Fitting a minibinder to an MmcQ/YjbR family protein

How can a small protein cover a surface where oily and aromatic side chains lie among lysines and arginines? It must shield the nonpolar groups from water without burying charges that have no partner. That is the problem posed by this site on the MmcQ/YjbR family DNA-binding protein of Nocardioides campestrisoli.

Target: MASIEDVRPLGSELERSYEVYVRGRLKFRVKQLVYTAFSLDETVMGFAFPREERAALVAGEPHKFHLPPTSDMRFHWVHADLAALDPGEARELVVDAWRMVVPKKLARAYDLSHPLGPG

Starting binder, 67 residues: QYPESPSDVIDYLYDTYSDEQLDRIFDYFVAWQRYGSDAYEALREFFDKYPDAYEELYEFRGGFQVF

Co-folded model of the target and the binder:
Amino acid sequence: MASIEDVRPLGSELERSYEVYVRGRLKFRVKQLVYTAFSLDETVMGFAFPREERAALVAGEPHKFHLPPTSDMRFHWVHADLAALDPGEARELVVDAWRMVVPKKLARAYDLSHPLGPG
Amino acid sequence: QYPESPSDVIDYLYDTYSDEQLDRIFDYFVAWQRYGSDAYEALREFFDKYPDAYEELYEFRGGFQVF
Repeated sequence: MASIEDVRPLGSELERSYEVYVRGRLKFRVKQLVYTAFSLDETVMGFAFPREERAALVAGEPHKFHLPPTSDMRFHWVHADLAALDPGEARELVVDAWRMVVPKKLARAYDLSHPLGPG
Repeated sequence: QYPESPSDVIDYLYDTYSDEQLDRIFDYFVAWQRYGSDAYEALREFFDKYPDAYEELYEFRGGFQVF
């Protein structure tokens, strides 16, 4: 199934995106905004996701997705178990999260240059 | 009046503010998440210059992960 290595190249390949480690945990950022983060053991991926749609995502696929900790419920954010995802699915979630933190014009430019999605 | 979706908020911010202003704005989001309302002082000069910005940025302040 998916692992952090299936998505990690996106963290520096997506425009304006860079990697950072915070207390040993890998994160992908655009400016100060974090759109993807990983648990210390790298089995859980947190990613930007509209909080109004989060409950439906979790209810629809509870083996893949779960709510973030109570302290993070205020954010547009949700968690996934990487091992429960296909690699292509994991990559698309990362790109969707990145789309949420960049201008729509830049996200559209990415879509036009990647008509089959992230590799 | 205010954008509701996070993508619309981000798009509005990039359309409204320069890259340098956005660095300051996102620093405010970081400061707010750490200090709450005391974060106003971290961006005092910016809000003095753009007084209407405080209300809208306060509205947007808490939705984006920054840690």

The binder meets the target with its first two helices and a C-terminal loop. Each round makes one or more swaps in the best design so far and is judged against it. All structures and binding effects are computed, and none has been checked by experiment.

Round 1. What follows from D11->Q/L22->D, in the binder's first and second helices?

Prediction: The pair is predicted to impair binding severely. Originally, binder D11 hydrogen-bonds to the backbone of target K104, and binder L22 rests against target K31. The variant cannot be placed reliably, so neither swap can be singled out.

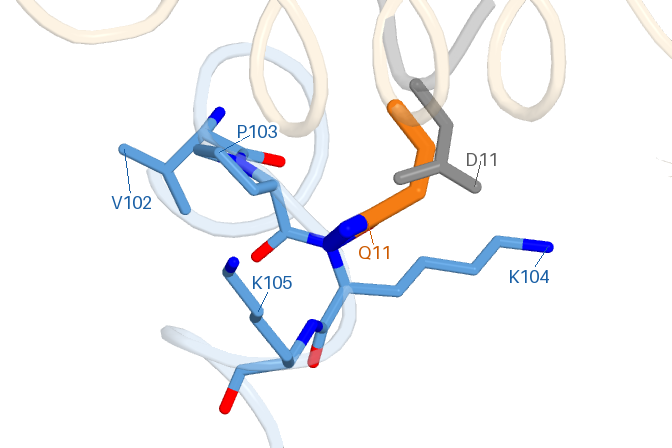
D11->Q beside target V102, P103, K104 and K105, with the old side chain gray, the new one orange and target residues blue. Throughout, dashed lines are the polar contacts of just the one model drawn; a bond that most other predictions lack is treated as absent in the text.

Round 2. What does Q65->R do in the binder's loop?

Prediction: This design is predicted to bind more tightly and becomes the best so far. Arginine keeps glutamine's backbone hydrogen bond with target V34 and its packing against V34, F75 and W77, while adding a salt bridge to target D72. Its long, positively charged side chain probably suits an acid lying beside aromatic rings. Nearby, binder F67 trades a hydrogen bond to target K27 for contact with F75.

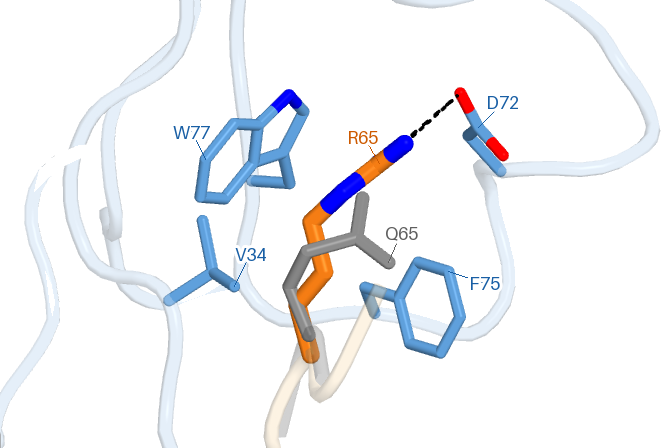
Q65->R among target V34, D72, F75 and W77.

Round 3. How does D27->T in the second helix fare?

Prediction: The swap is computed to be unfavorable. Aspartate hydrogen-bonds to target Q32, whereas threonine hardly reaches it, so the missing bond is the likely cost.

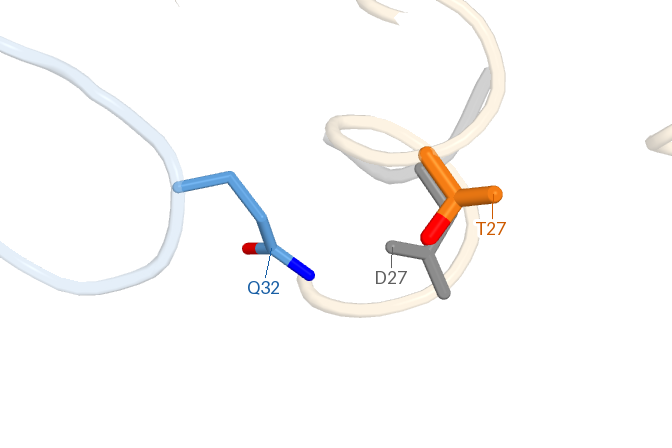
D27->T next to target Q32.

Round 4. What happens with G63->D in the loop?

Prediction: The variant is predicted to bind more weakly. It retains the backbone hydrogen bond with target H76 and gains a salt bridge to target R51, so the contacts do not explain the result. Glycine may allow a backbone shape that aspartate strains.

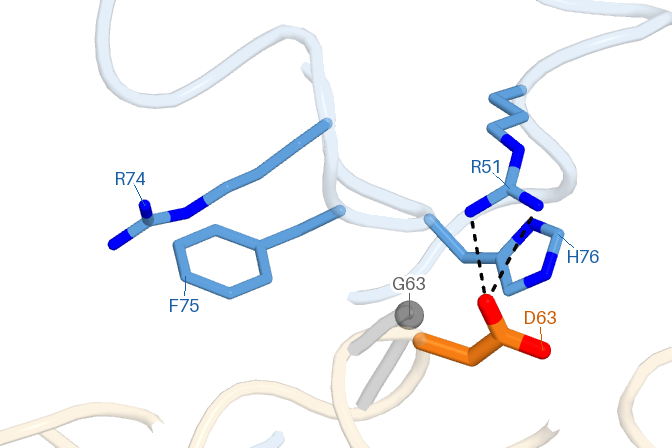
G63->D with target R51, R74, F75 and H76.

Round 5. What about Y14->F/F67->Q, in the first helix and at the chain's end?

Prediction: Together they are computed to be strongly unfavorable. Binder F14 keeps tyrosine's contact with target P103 and adds R16. Binder Q67 gives up packing against target F75 for backbone hydrogen bonds to target K27 and Q32. Losing the aromatic contact may matter, but both swaps act at once and contacts shift elsewhere too.

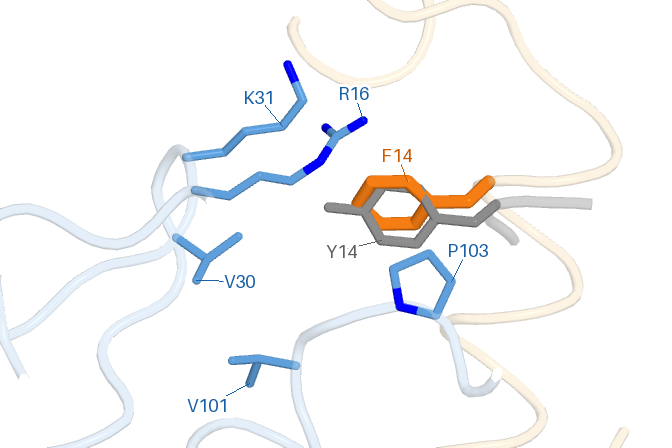
Y14->F near target R16, V30, K31, V101 and P103.

Round 6. How does R65->K compare?

Prediction: Lysine is predicted to impair binding. It preserves the salt bridge to target D72, the backbone bond and the aromatic contacts, although it no longer packs against target V34. Charge alone seems insufficient, and arginine's broad, flat guanidinium group may fit better beside the rings.

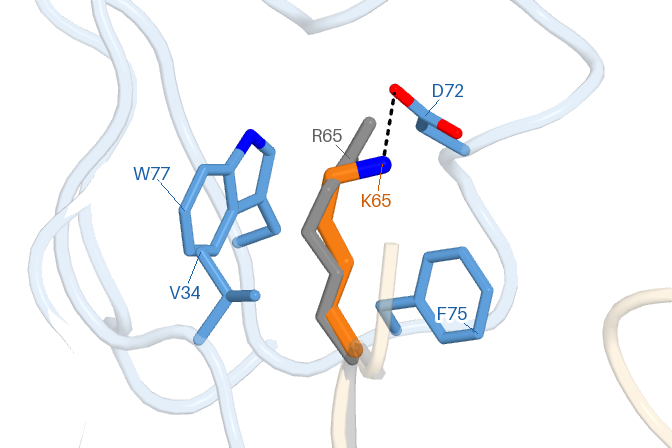
R65->K among target V34, D72, F75 and W77.

Round 7. What is the effect of F67->D at the binder's tip?

Prediction: The design is predicted to bind far more weakly, and no dependable bound arrangement emerges. A small acid replaces the ring that lay against target F75, which suggests that nonpolar contact helps secure the loop's end.

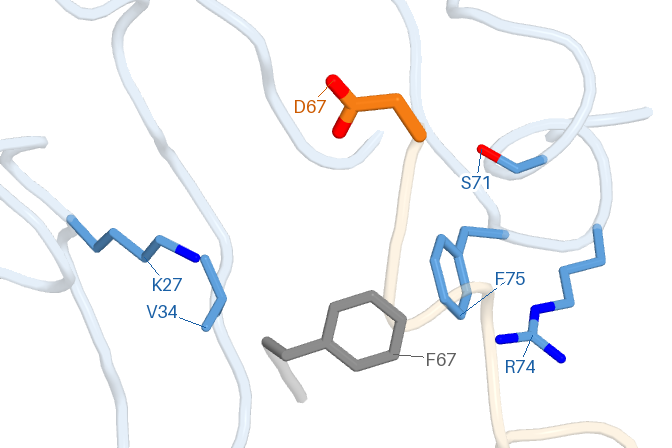
F67->D overlaid on the earlier design's pose, with target K27, V34, S71, R74 and F75.

Round 8. What comes of F26->N/R65->Y, in the second helix and loop?

Prediction: This combination is computed to be highly unfavorable. It removes both the ring lying across target K31, Q32 and L33 and the charge paired with target D72. Either loss could matter, and the new contacts are too uncertain to describe.

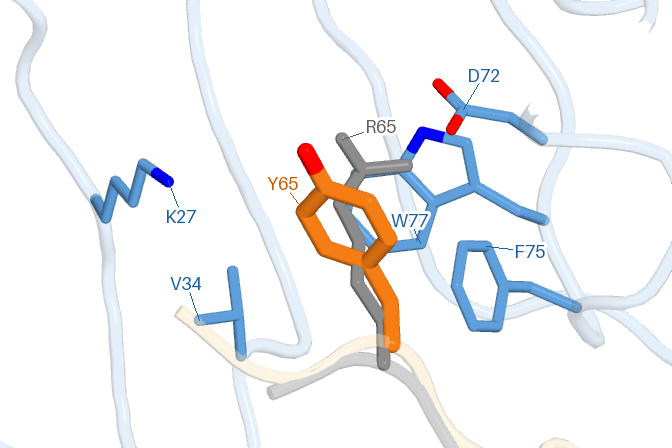
R65->Y with target K27, V34, D72, F75 and W77.

Round 9. How does P6->N/Y14->F in the first helix turn out?

Prediction: The swaps are predicted to impair binding greatly. Binder P6 normally nestles against target P50, H76 and M100, and binder Y14 against target P103. Polar asparagine may suit proline's largely nonpolar niche poorly, but the variant has no trustworthy placement and the effects cannot be separated.

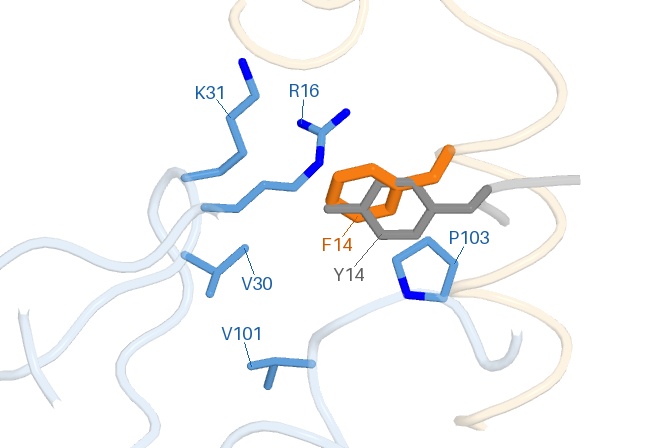
Y14->F beside target R16, V30, K31, V101 and P103.

Round 10. What does S7->R/R65->T do, in the first helix and loop?

Prediction: The variant is predicted to bind much more weakly. Binder R7 packs against target M100 and K104, which serine only grazes. Binder T65 hydrogen-bonds to the backbone of target V34 but loses arginine's salt bridge and packing, while binder F67 leaves target F75. The loop's losses plausibly outweigh the added helix contact.

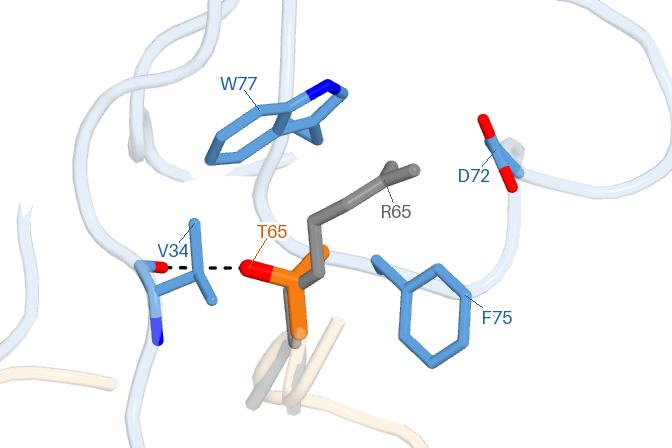
R65->T among target V34, D72, F75 and W77.

Round 11. And D11->V/R65->M, in the same two segments?

Prediction: The pair is computed to be very unfavorable, with no reliable model of the complex. Valine's side chain cannot hydrogen-bond to the backbone of target K104 as aspartate does, and methionine cannot form a salt bridge with target D72. Both losses may contribute.

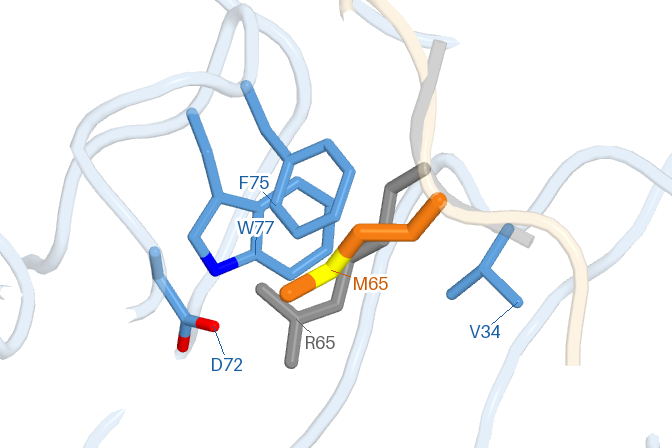
R65->M with target V34, D72, F75 and W77.

Round 12. What follows from S7->D alone?

Prediction: Aspartate is predicted to impair binding. It forms a salt bridge with target K104, which serine scarcely contacts, so the contacts offer no clear cause. One possibility is repulsion from the binder's neighboring acids, D8 and D11.

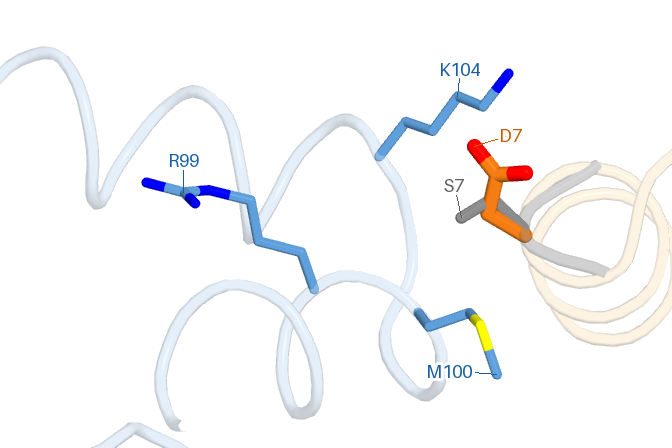
S7->D near target R99, M100 and K104.

Round 13. How does R65->W fare?

Prediction: This design is predicted to bind more weakly. Tryptophan lies against target L33 and abandons arginine's contacts with target V34, D72, F75 and W77. The bulky, neutral ring apparently cannot occupy the same niche.

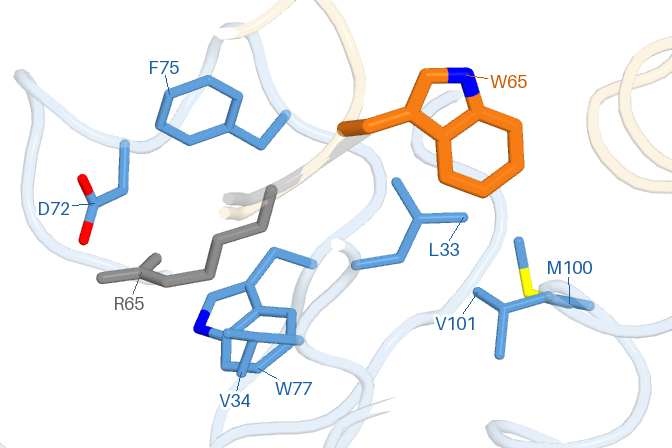
R65->W with target L33, V34, D72, F75 and W77.

Round 14. What results from F26->L/R65->Q?

Prediction: These swaps are computed to be strongly unfavorable, and the binder finds no convincing position. Restoring glutamine forfeits the bridge to target D72. Yet the starting design has that glutamine and a defined interface, and differs from this variant only at binder position 26. Leucine therefore seems a poor substitute for the ring spanning target K31, Q32 and L33.

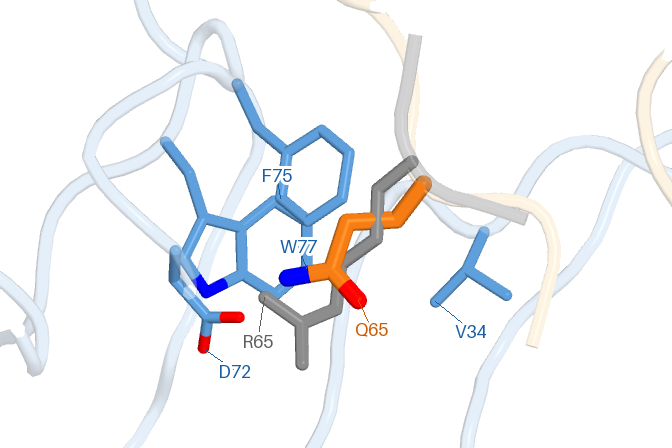
R65->Q among target V34, D72, F75 and W77.

Round 15. What happens with R65->P?

Prediction: Proline is predicted to impair binding sharply. A backbone bond with target V34 and contact with W77 survive, but the D72 bridge and packing against V34 and F75 disappear. Its short, uncharged ring probably fills too little of the site and may constrain the loop.

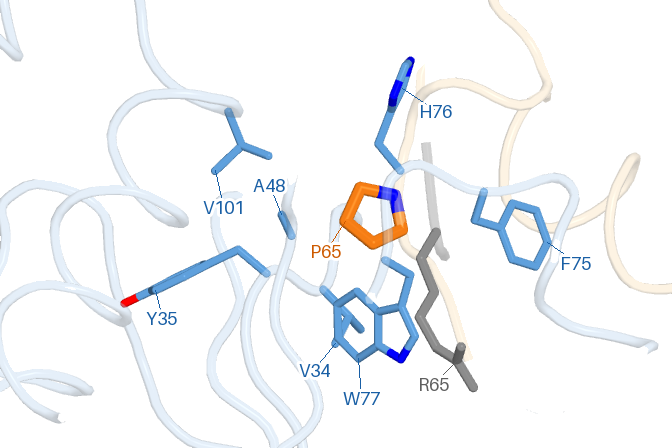
R65->P near target V34, F75, H76 and W77.

Round 16. What about D27->N/G62->D, in the second helix and loop?

Prediction: The pair is predicted to improve binding and joins R65 in the best design so far. Binder N27 preserves the hydrogen bond to target Q32. Binder D62 forms a salt bridge with target R74, which glycine only brushes, while binder R65 stops packing against target V34. The new bridge is a plausible cause, though neither swap is tested alone.

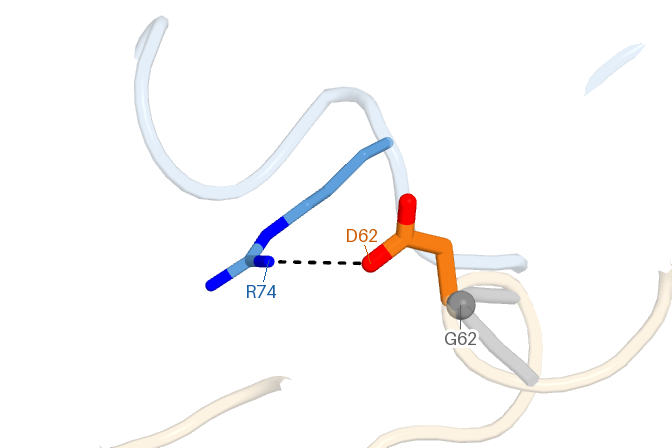
G62->D beside target R74.

Round 17. What does S7->Q/Y14->F do in the first helix?

Prediction: The combination is computed to be unfavorable. Binder Q7 stays at the fringe of the interface, as serine does, and binder F14 touches target R16 as well as P103. Binder D19 also gains bonds to target R16 and K31, so the contacts leave the decline unexplained.

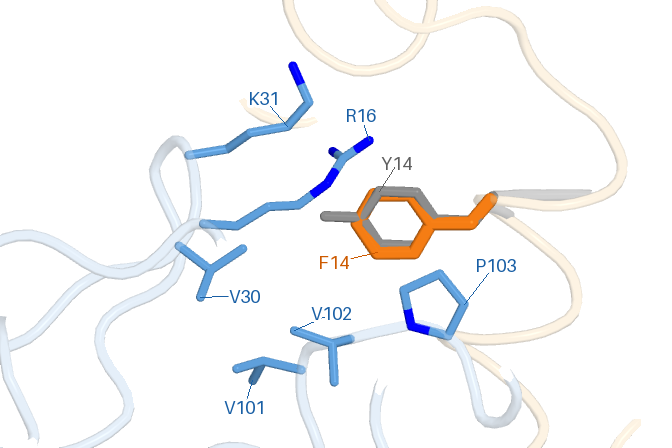
Y14->F with target R16, K31, V102 and P103.

The best design overall carries D27->N/G62->D/Q65->R. It is predicted to bind much more tightly than the start, with moderate confidence in the modeled interface.

Final binder: QYPESPSDVIDYLYDTYSDEQLDRIFNYFVAWQRYGSDAYEALREFFDKYPDAYEELYEFRDGFRVF

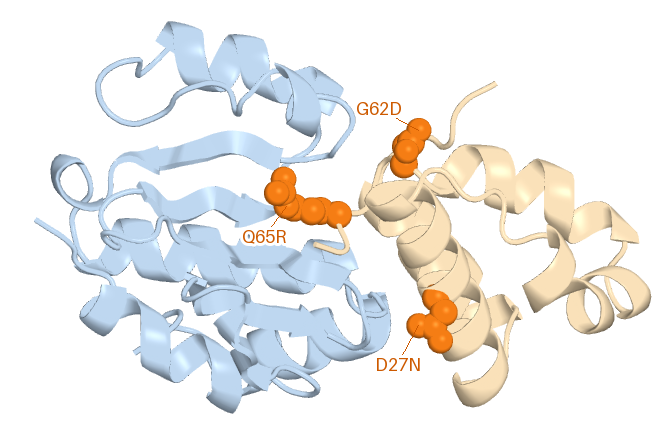
The final complex, with the target pale blue, the binder pale orange and side chains that differ from the start as orange spheres.

For this target, the predictions favor a binder loop that pairs its backbone with target V34 and H76. Arginine is the preferred residue of those tried at binder position 65, reaching target D72 while lying against F75 and W77. Glycine is favored at 63 and phenylalanine at 67. Aspartate at 62, facing target R74, is favored together with asparagine at 27, which maintains the hydrogen bond to target Q32.

In the binder's helices, the predictions support an aromatic ring at 26. They also support keeping P6, Y14 and L22 for packing and D11 for hydrogen bonding, though that evidence comes only from paired swaps. They discourage removing the rings at 26 and 67, replacing R65, or adding acids simply because a positive target residue is near: aspartates at 7 and 63 each make a salt bridge, yet are predicted to weaken binding.